User: The target is single-stranded DNA binding protein Ssb-like OB fold domain-containing protein.

Target sequence: MKISELKPGTGNATIELAEVTAIEEPRDVLTRFGKKTRVANATIKDESGEITLSLWGDDINRIAIGDKIKIENGWVSEFRGSPQISAGKYGKITKVE

Starting antibody Fv, with heavy (HC) and light (LC) chains each numbered sequentially: VH: QVQLVQSGAEVKKPGSSVKVSCKASGGNFRNYEFSWVRQAPGQGLEWMGGIILFIRIINYAQKFQGRVTITADESTSTAYMELSSLRSEDTAVYYCARSNVNIEEPPEAVWGKGTTVTVSS VL: QSVLTQPPSVSAAPGQKVTISCSGSSSKLELGEFSWYQQLPGTAPKLLIYDNNKRYSGIPDRFSGSKSGTSATLGITGLQTGDEADYYCGTEDERPDDAEVFGGGTKLTVL

The two are predicted to dock like this:
């Protein structure tokens, strides 16, 4: 799918190719299940637009600005009218090349 | 003392929408996750979604995706849940719950008293 | 998606011990963290146990939690009539990571 086609509520979302253009500083968070983890909000783009990608845990260490990535089994939500996508621990973010 | 004060009971017709509010006292509003959980009469708990302002994330349960909208107003320390296209099976008590996301604090879990929503013709 | 199975009801006499099981259907729950909630009649749920076995603030130590593989157990000793309630386990849903899935609940009767 292209970024512009992603709507809030899209399950099993796939992005074949996008570029990471920005990554915010990671933040440490406590989940309501008692787990400590990290999250960083990134911006990714393709020829159709941009979307926020939430990076969790070890993905933060693997993904850098300028990387080309593929996303499998993502889900799309929104924050204050802006779509966002996450793969979480059950989806997959893969570097392309 | 942290308290979550929810809006009052509502009676709605099928096809309408309801917006439930959850006003929080105490703490920095942005440093919490606010979740919405419902319970139909005689049934169990069902997670609907949540918002974490600190990291700007909203998640919805897949069952409610497209019908539920969760928002927050920092200026009034109030979280909102709006459920559209109501049906009789949406008759339930709707709870808000708050947990801290700050790893430097002990876990916190606070629940509102619930808002009864009745959907009938 | 994960399913958490609890017995529909359990009962025991005052002063006795009871356990409530919560069986997970997904192998990914081997890494999951379980919570337990008490819902007294006519009230909101409250957190008893988080992170598998940690008591929430103010919860007496006669409440305990444990995990084995993909299953969790709530233990209650020294049963009191005030413990009569519905008990729910909860854990992280597989998708999205932040979601919660609840067990169907267990009604505890103290006779």
């Amino acid at each position: 799918m292209k970024i512009s086609e992603l709507k809030p509520g899209t399950g099993n979302a796939t992005i074949e190719l996008a570029e990471v253009t920005a990554i915010e500083e990671p933040r440490d968070v406590l989940t309501r299940f008692g787990k400590k983890t990290r999250v960083a909000n990134a911006t990714i783009k393709d020829e159709s637009g941009e979307i926020t990608l939430s990076l969790w845990g070890d993905d933060i260490n693997r993904i850098a600005i300028g990387d080309k990535i593929k996303i499998e089994n993502g889900w799309v939500s929104e924050f204050r009218g802006s779509p966002q996508i996450s793969a979480g621990k059950y989806g997959k973010i893969t570097k392309v090349e | 003392q942290v308290q979550l004060v929810q809006s009052g009971a509502e009676v709605k017709k099928p096809g309408s929408s309801v917006k439930v509010s959850c006003k929080a006292s105490g703490g920095n509003f942005r440093n919490y996750e606010f979740s919405w959980v419902r319970q139909a009469p005689g049934q169990g708990l069902e997670w609907m979604g949540g918002i974490i302002l600190f990291i700007r994330i909203i998640n919805y349960a897949q069952k409610f995706q497209g019908r539920v909208t969760i928002t927050a107003d920092e200026s009034t320390s109030t979280a909102y849940m709006e459920l559209s296209s109501l049906r009789s099976e949406d008759t339930a008590v709707y709870y808000c719950a708050r947990s801290n996301v700050n790893i430097e604090e002990p876990p916190e879990a606070v629940w509102g008293k619930g808002t009864t929503v009745t959907v009938s013709s | 998606q994960s399913v958490l199975t609890q017995p529909p009801s359990v009962s025991a006499a005052p002063g006795q011990k009871v356990t409530i099981s919560c069986s997970g259907s997904s192998s990914k729950l081997e890494l999951g963290e379980f919570s337990w909630y008490q819902q007294l009649p006519g009230t909101a749920p409250k957190l008893l146990i988080y992170d598998n076995n940690k008591r929430y603030s103010g919860i007496p130590d006669r409440f305990s939690g444990s995990k084995s593989g993909t299953s969790a157990t709530l233990g209650i000793t020294g049963l009191q009539t005030g413990d009569e309630a519905d008990y729910y386990c909860g854990t992280e849903d597989e998708r999205p990571d932040d979601a919660e899935v609840f067990g169907g609940g267990t009604k505890l009767t103290v006779l």

Reply: All structures and effects discussed here are computational predictions of the binding interface, not measurements.

User: Does HC Glu33→Leu confer improved recognition of the target?

Reply: No, predicted recognition is far worse. In CDR-H1, Glu33 forms a salt bridge with target Arg32. Leucine still touches the arginine but cannot balance its charge, which probably explains the loss. New CDR-L3 contacts do not compensate, so the starting design remains the reference.

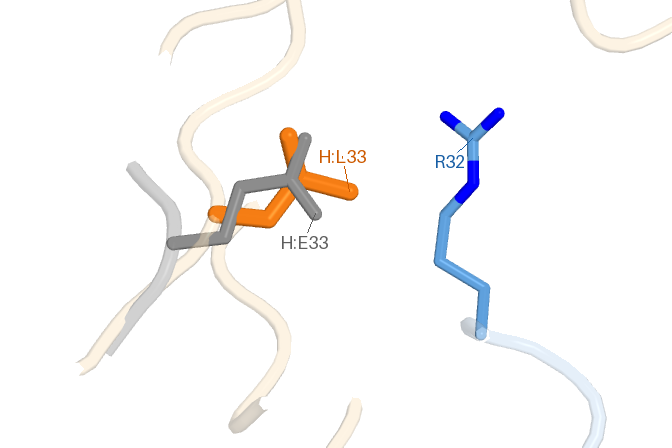
HC Glu33→Leu beside target Arg32, with the old side chain gray, the new one orange and the target blue. Throughout, dashed lines are the polar contacts of just the one model drawn; only those that persist from model to model count as bonds in the text.

User: What is the impact of HC Ser35→Asn on binding strength?

Reply: Predicted strength decreases, and the reference stays. Both side chains only graze target Arg32 from CDR-H1, so the contacts do not explain the drop. The site may lack room for a larger residue.

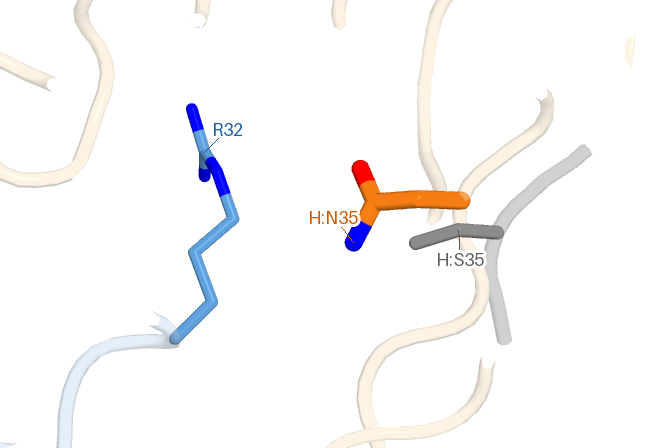
HC Ser35→Asn with target Arg32.

User: In which direction does HC Ile55→Phe push binding?

Reply: Sharply downward in the prediction, so isoleucine stays. This CDR-H2 residue nestles against target Arg27, Val29, Val39 and Trp56, while its backbone hydrogen-bonds to Asn41. The variant cannot be placed reliably on the target. Hydrophobicity alone seems insufficient here, and the ring is probably too bulky.

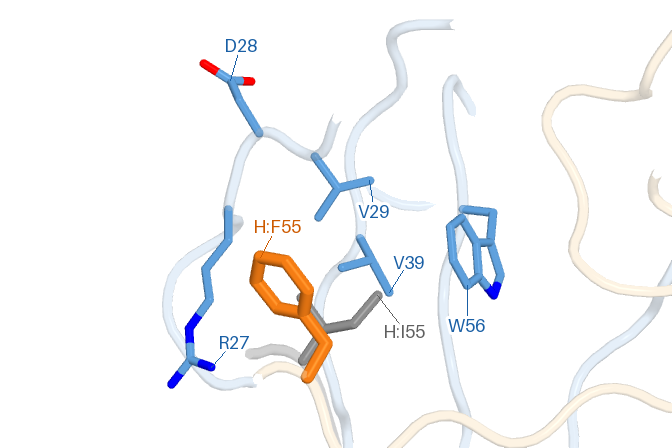
HC Ile55→Phe with target Arg27, Val29, Val39 and Trp56.

User: Would the HC Ile51→Phe + HC Leu53→Ile + HC Ile103→Leu variant lose grip on the target?

Reply: Yes, its modelled grip loosens greatly, and it is discarded. In the reference, CDR-H2 Ile51 and Leu53 rest on target Phe79, and CDR-H3 Ile103 lies along target Asp28, Val29, Leu30 and Lys36. No dependable binding arrangement emerges for the variant. All three positions stay hydrophobic, suggesting that shape matters, but none can be singled out.

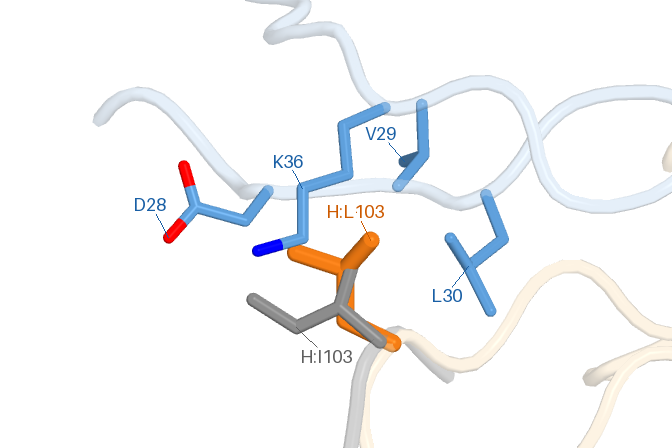
HC Ile103→Leu with target Asp28, Val29, Leu30 and Lys36.

User: Is binding worse or better with LC Leu31→Ser?

Reply: Better, as computed, and this becomes the reference. In CDR-L1, leucine has no lasting target contact, and serine merely brushes target Lys89. Elsewhere, LC Arg95 gains a hydrogen bond to the backbone of target Asn73, and HC Arg56 no longer sits close to the like-charged target Arg27. The benefit may be indirect, through a small shift in seating.

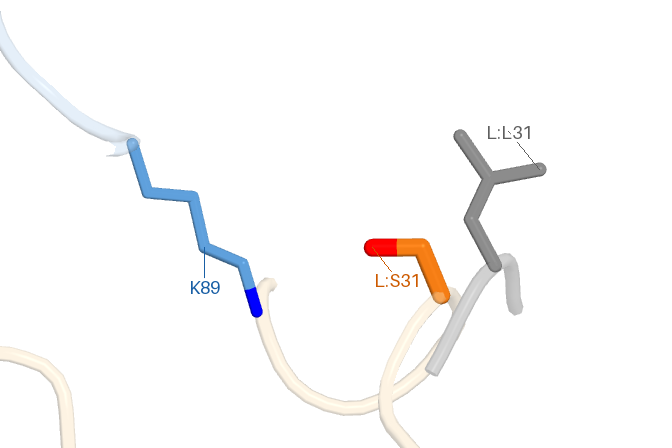
LC Leu31→Ser with target Lys89.

User: Can you tell me whether binding gets worse or better with HC Ser35→Thr + LC Lys28→Arg + LC Glu94→Asp?

Reply: Worse, the prediction suggests, so none is kept. HC position 35 still skims target Arg32, and both LC positions still lean on target Tyr90. However, LC Arg95 loses its bond to target Asn73, and HC Gln62 and Gln65 leave target Trp75 and Pro8, respectively. Even conservative substitutions may disturb contacts elsewhere.

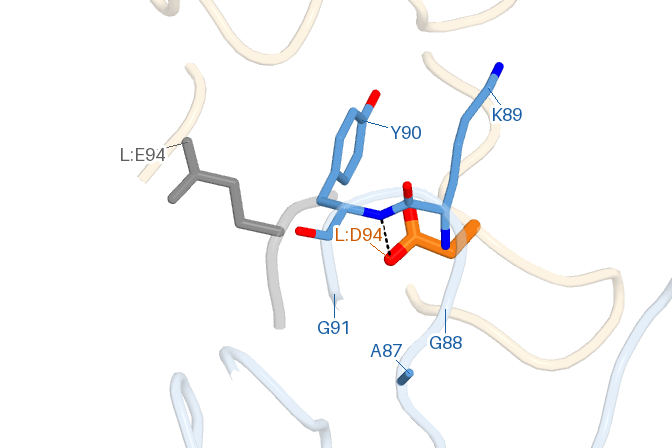
LC Glu94→Asp with target Ala87 through Gly91, the old binder laid onto the new pose.

User: Does HC Ser35→Glu + HC Ile57→Val + LC Arg95→Gly improve recognition?

Reply: No, predicted recognition falls steeply, with no trustworthy pose, and the reference stands. Glycine removes a CDR-L3 side chain that bonds to the backbone of target Asn73 and Gly74 and contacts Trp75 and Tyr90. Valine shortens a CDR-H2 residue touching target Trp56, and glutamate enlarges HC position 35 near target Arg32. Any of these could contribute.

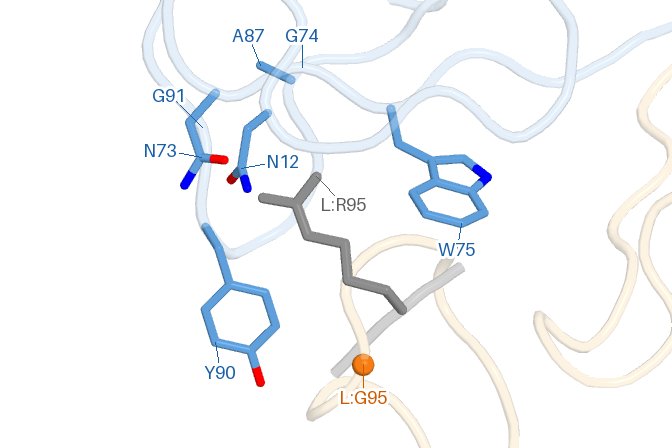
LC Arg95→Gly laid onto the earlier design's pose, with target Asn73, Gly74, Trp75 and Tyr90.

User: What impact does HC Glu33→Asp + HC Ile58→Thr + LC Glu33→Ser have on binding strength?

Reply: Computed strength decreases, so all three are dropped. HC Asp33 keeps the salt bridge to target Arg32 but loses the packing against it. In CDR-H2, Thr58 trades contact with target Phe79 for hydrogen bonds involving target Ser77 and Glu78. In CDR-L1, Ser33 hardly reaches target Phe33 and Lys35, which glutamate lies against. The polar gains apparently fail to replace the lost packing.

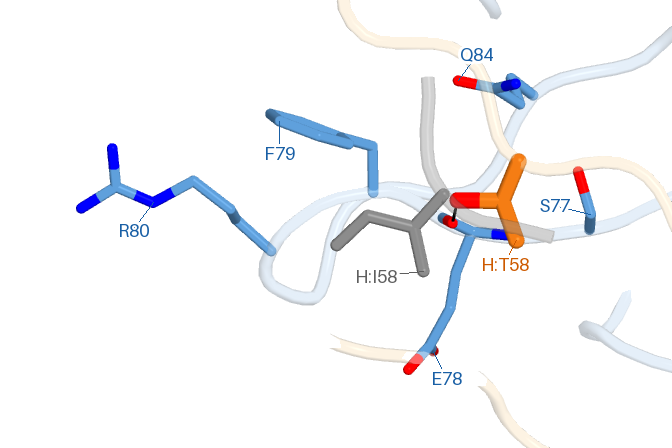
HC Ile58→Thr with target Ser77, Glu78 and Phe79.

User: Which way does HC Pro107→Leu + LC Pro96→Ile + LC Asp97→Tyr push binding?

Reply: Upward in the model, making this the reference. In CDR-H3, Leu107 keeps proline's contact with target Leu30 and adds Arg32. In CDR-L3, Ile96 stays on target Trp75, while Tyr97 exchanges a hydrogen bond to target Ser86 for packing against Trp56, Gly88 and Lys89. Broader nonpolar coverage plausibly helps, though the credit belongs to the set.

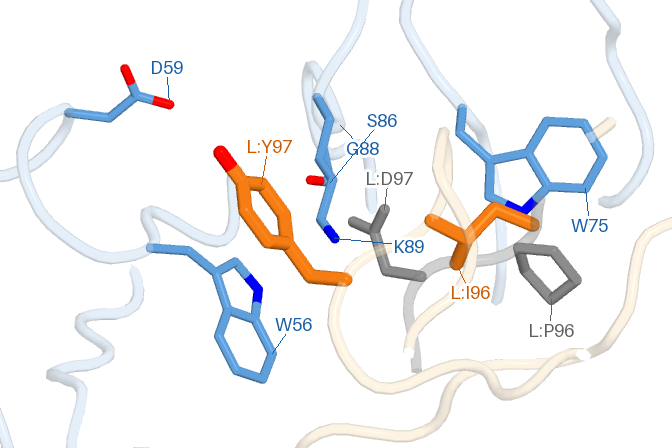
LC Asp97→Tyr + LC Pro96→Ile with target Trp56, Trp75, Ser86, Gly88 and Lys89.

User: Would HC Asn102→Asp + LC Thr91→Ser + LC Tyr97→Asp loosen the grip?

Reply: Yes, the predicted grip is much looser, and the reference holds. LC Asp97 still touches target Trp56 but gives up Gly88 and Lys89. LC Ser91 loses a faint contact with target Phe33, and HC position 102 remains marginal to target Leu30. Losing the tyrosine ring is a plausible cause, though it is not isolated.

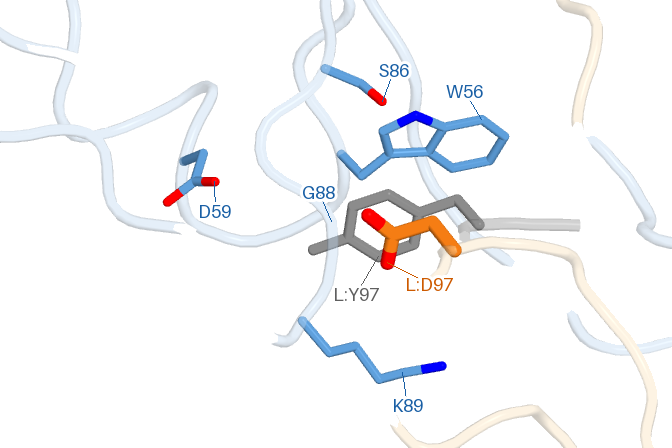
LC Tyr97→Asp with target Trp56, Gly88 and Lys89.

User: Is binding worse or better with HC Arg56→Asp + LC Ile96→Val + LC Glu100→Asp?

Reply: Worse, by prediction, so none carries forward. In CDR-H2, Asp56 still contacts target Phe79 and Gln84, but the charge reversal removes the salt bridge to target Glu24. In CDR-L3, Val96 stays on target Trp75, while the shorter Asp100 keeps its salt bridge to target Arg32 but leaves Phe33. Either loss could matter.

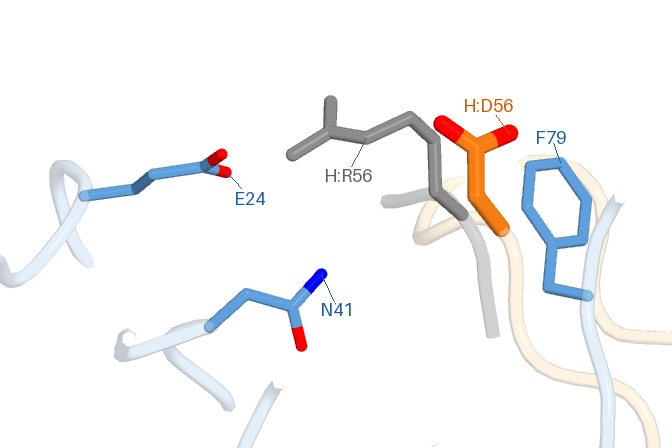
HC Arg56→Asp with target Glu24, Asn41 and Phe79.

User: Can you tell me whether LC Asp93→Glu makes binding worse or better?

Reply: Most likely neither: the prediction is about level, and the reference is unchanged. This CDR-L3 position loses a backbone hydrogen bond to target Lys89 and now only grazes it, suggesting that the bond contributes little.

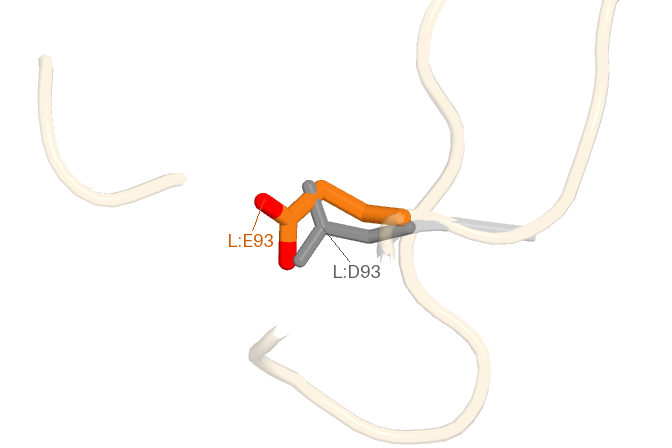
LC Asp93→Glu, with no target residue close enough to be drawn.

User: Does HC Ile57→Met + LC Lys28→Ile + LC Asp93→Asn confer improved recognition?

Reply: Yes, predicted recognition improves, and this becomes the reference. HC Met57 keeps target Trp56 but releases Val39. In CDR-L1, Ile28 keeps target Tyr90 and adds Lys89, perhaps helped by removing a positive charge near that lysine. LC Asn93 loses the backbone bond to target Lys89. Elsewhere, HC Asn59 bonds to target Ser77, and LC Glu94 pairs backbones with target Tyr90. The individual contributions remain unresolved.

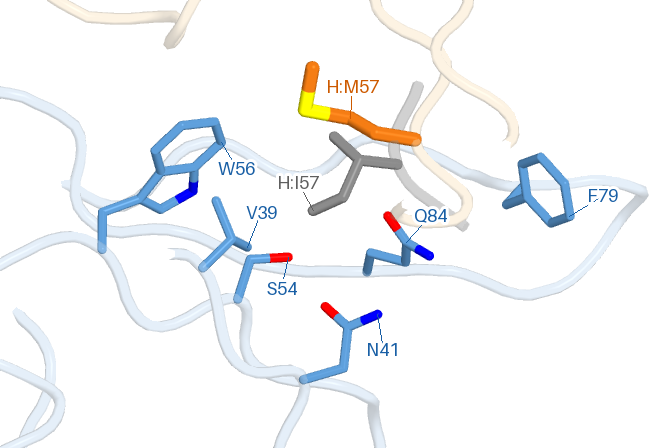
HC Ile57→Met with target Val39, Trp56 and Phe79.

User: What is the impact of LC Arg95→Trp on binding strength?

Reply: Predicted strength is essentially unaffected, so arginine stays. Tryptophan gives up a hydrogen bond to target Asn12, keeps contact with Tyr90 and adds packing on Asn73. The exchange seems roughly even, so a positive charge appears unnecessary here.

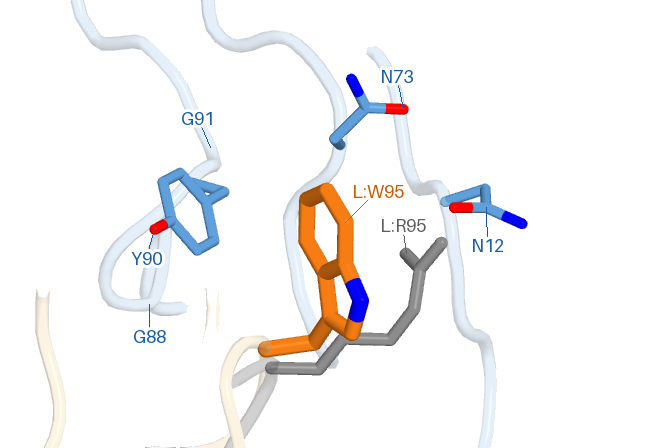
LC Arg95→Trp with target Asn12, Asn73 and Tyr90.

User: In which direction does LC Asp98→Ile push binding?

Reply: Upward, as modelled, and it joins the reference. This CDR-L3 position loses its salt bridge to target Arg32 but keeps its backbone hydrogen bond there and now presses against target Trp56. Since HC Glu33 and LC Glu100 already pair with the arginine, covering the tryptophan is probably worth more than another acid.

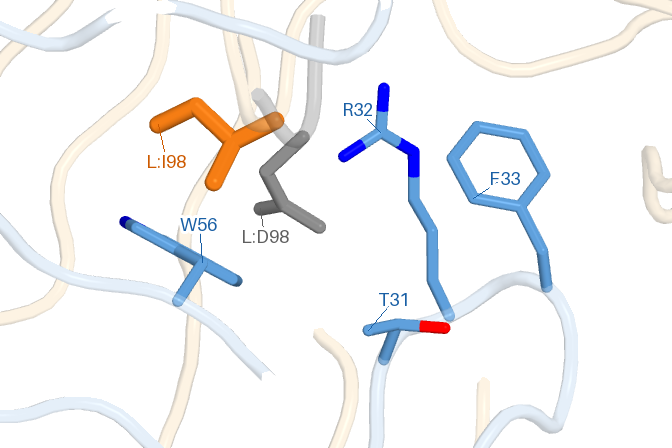
LC Asp98→Ile with target Thr31, Arg32, Phe33 and Trp56.

User: Which design is best overall, and what does this target want?

Reply: The last one, which has a confidently modelled interface and is predicted to bind far better than the start. It carries HC Ile57→Met + HC Pro107→Leu + LC Lys28→Ile + LC Leu31→Ser + LC Asp93→Asn + LC Pro96→Ile + LC Asp97→Tyr + LC Asp98→Ile.

Final sequence: VH: QVQLVQSGAEVKKPGSSVKVSCKASGGNFRNYEFSWVRQAPGQGLEWMGGIILFIRMINYAQKFQGRVTITADESTSTAYMELSSLRSEDTAVYYCARSNVNIEEPLEAVWGKGTTVTVSS VL: QSVLTQPPSVSAAPGQKVTISCSGSSSILESGEFSWYQQLPGTAPKLLIYDNNKRYSGIPDRFSGSKSGTSATLGITGLQTGDEADYYCGTENERIYIAEVFGGGTKLTVL

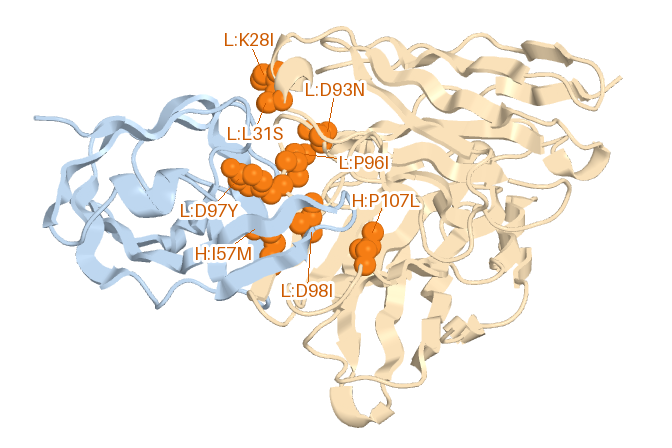
The whole final complex, with the target pale blue, the binder pale orange and side chains that differ from the start as orange spheres.

The predictions favor acidic partners for target Arg32, at HC Glu33 and probably LC Glu100, together with hydrophobic cover for target Trp56 from HC Ile55, HC Met57, LC Tyr97 and LC Ile98. Aliphatic side chains also carry the interface at HC Leu53 and Ile58 on target Phe79, HC Ile103 and Leu107 on target Leu30, LC Ile96 on target Trp75, and LC Ile28 on target Lys89 and Tyr90. HC Arg56 complements target Glu24, and small, polar serine is preferred to leucine at LC position 31. Several of these preferences rest only on contacts or grouped substitutions.

The predictions tolerate glutamate at LC position 93 and tryptophan at LC position 95. They argue against replacing HC Glu33 with a nonpolar residue, putting a phenyl ring at HC position 55, enlarging HC Ser35 and, less certainly, shortening side chains that rest on the target's aromatic rings.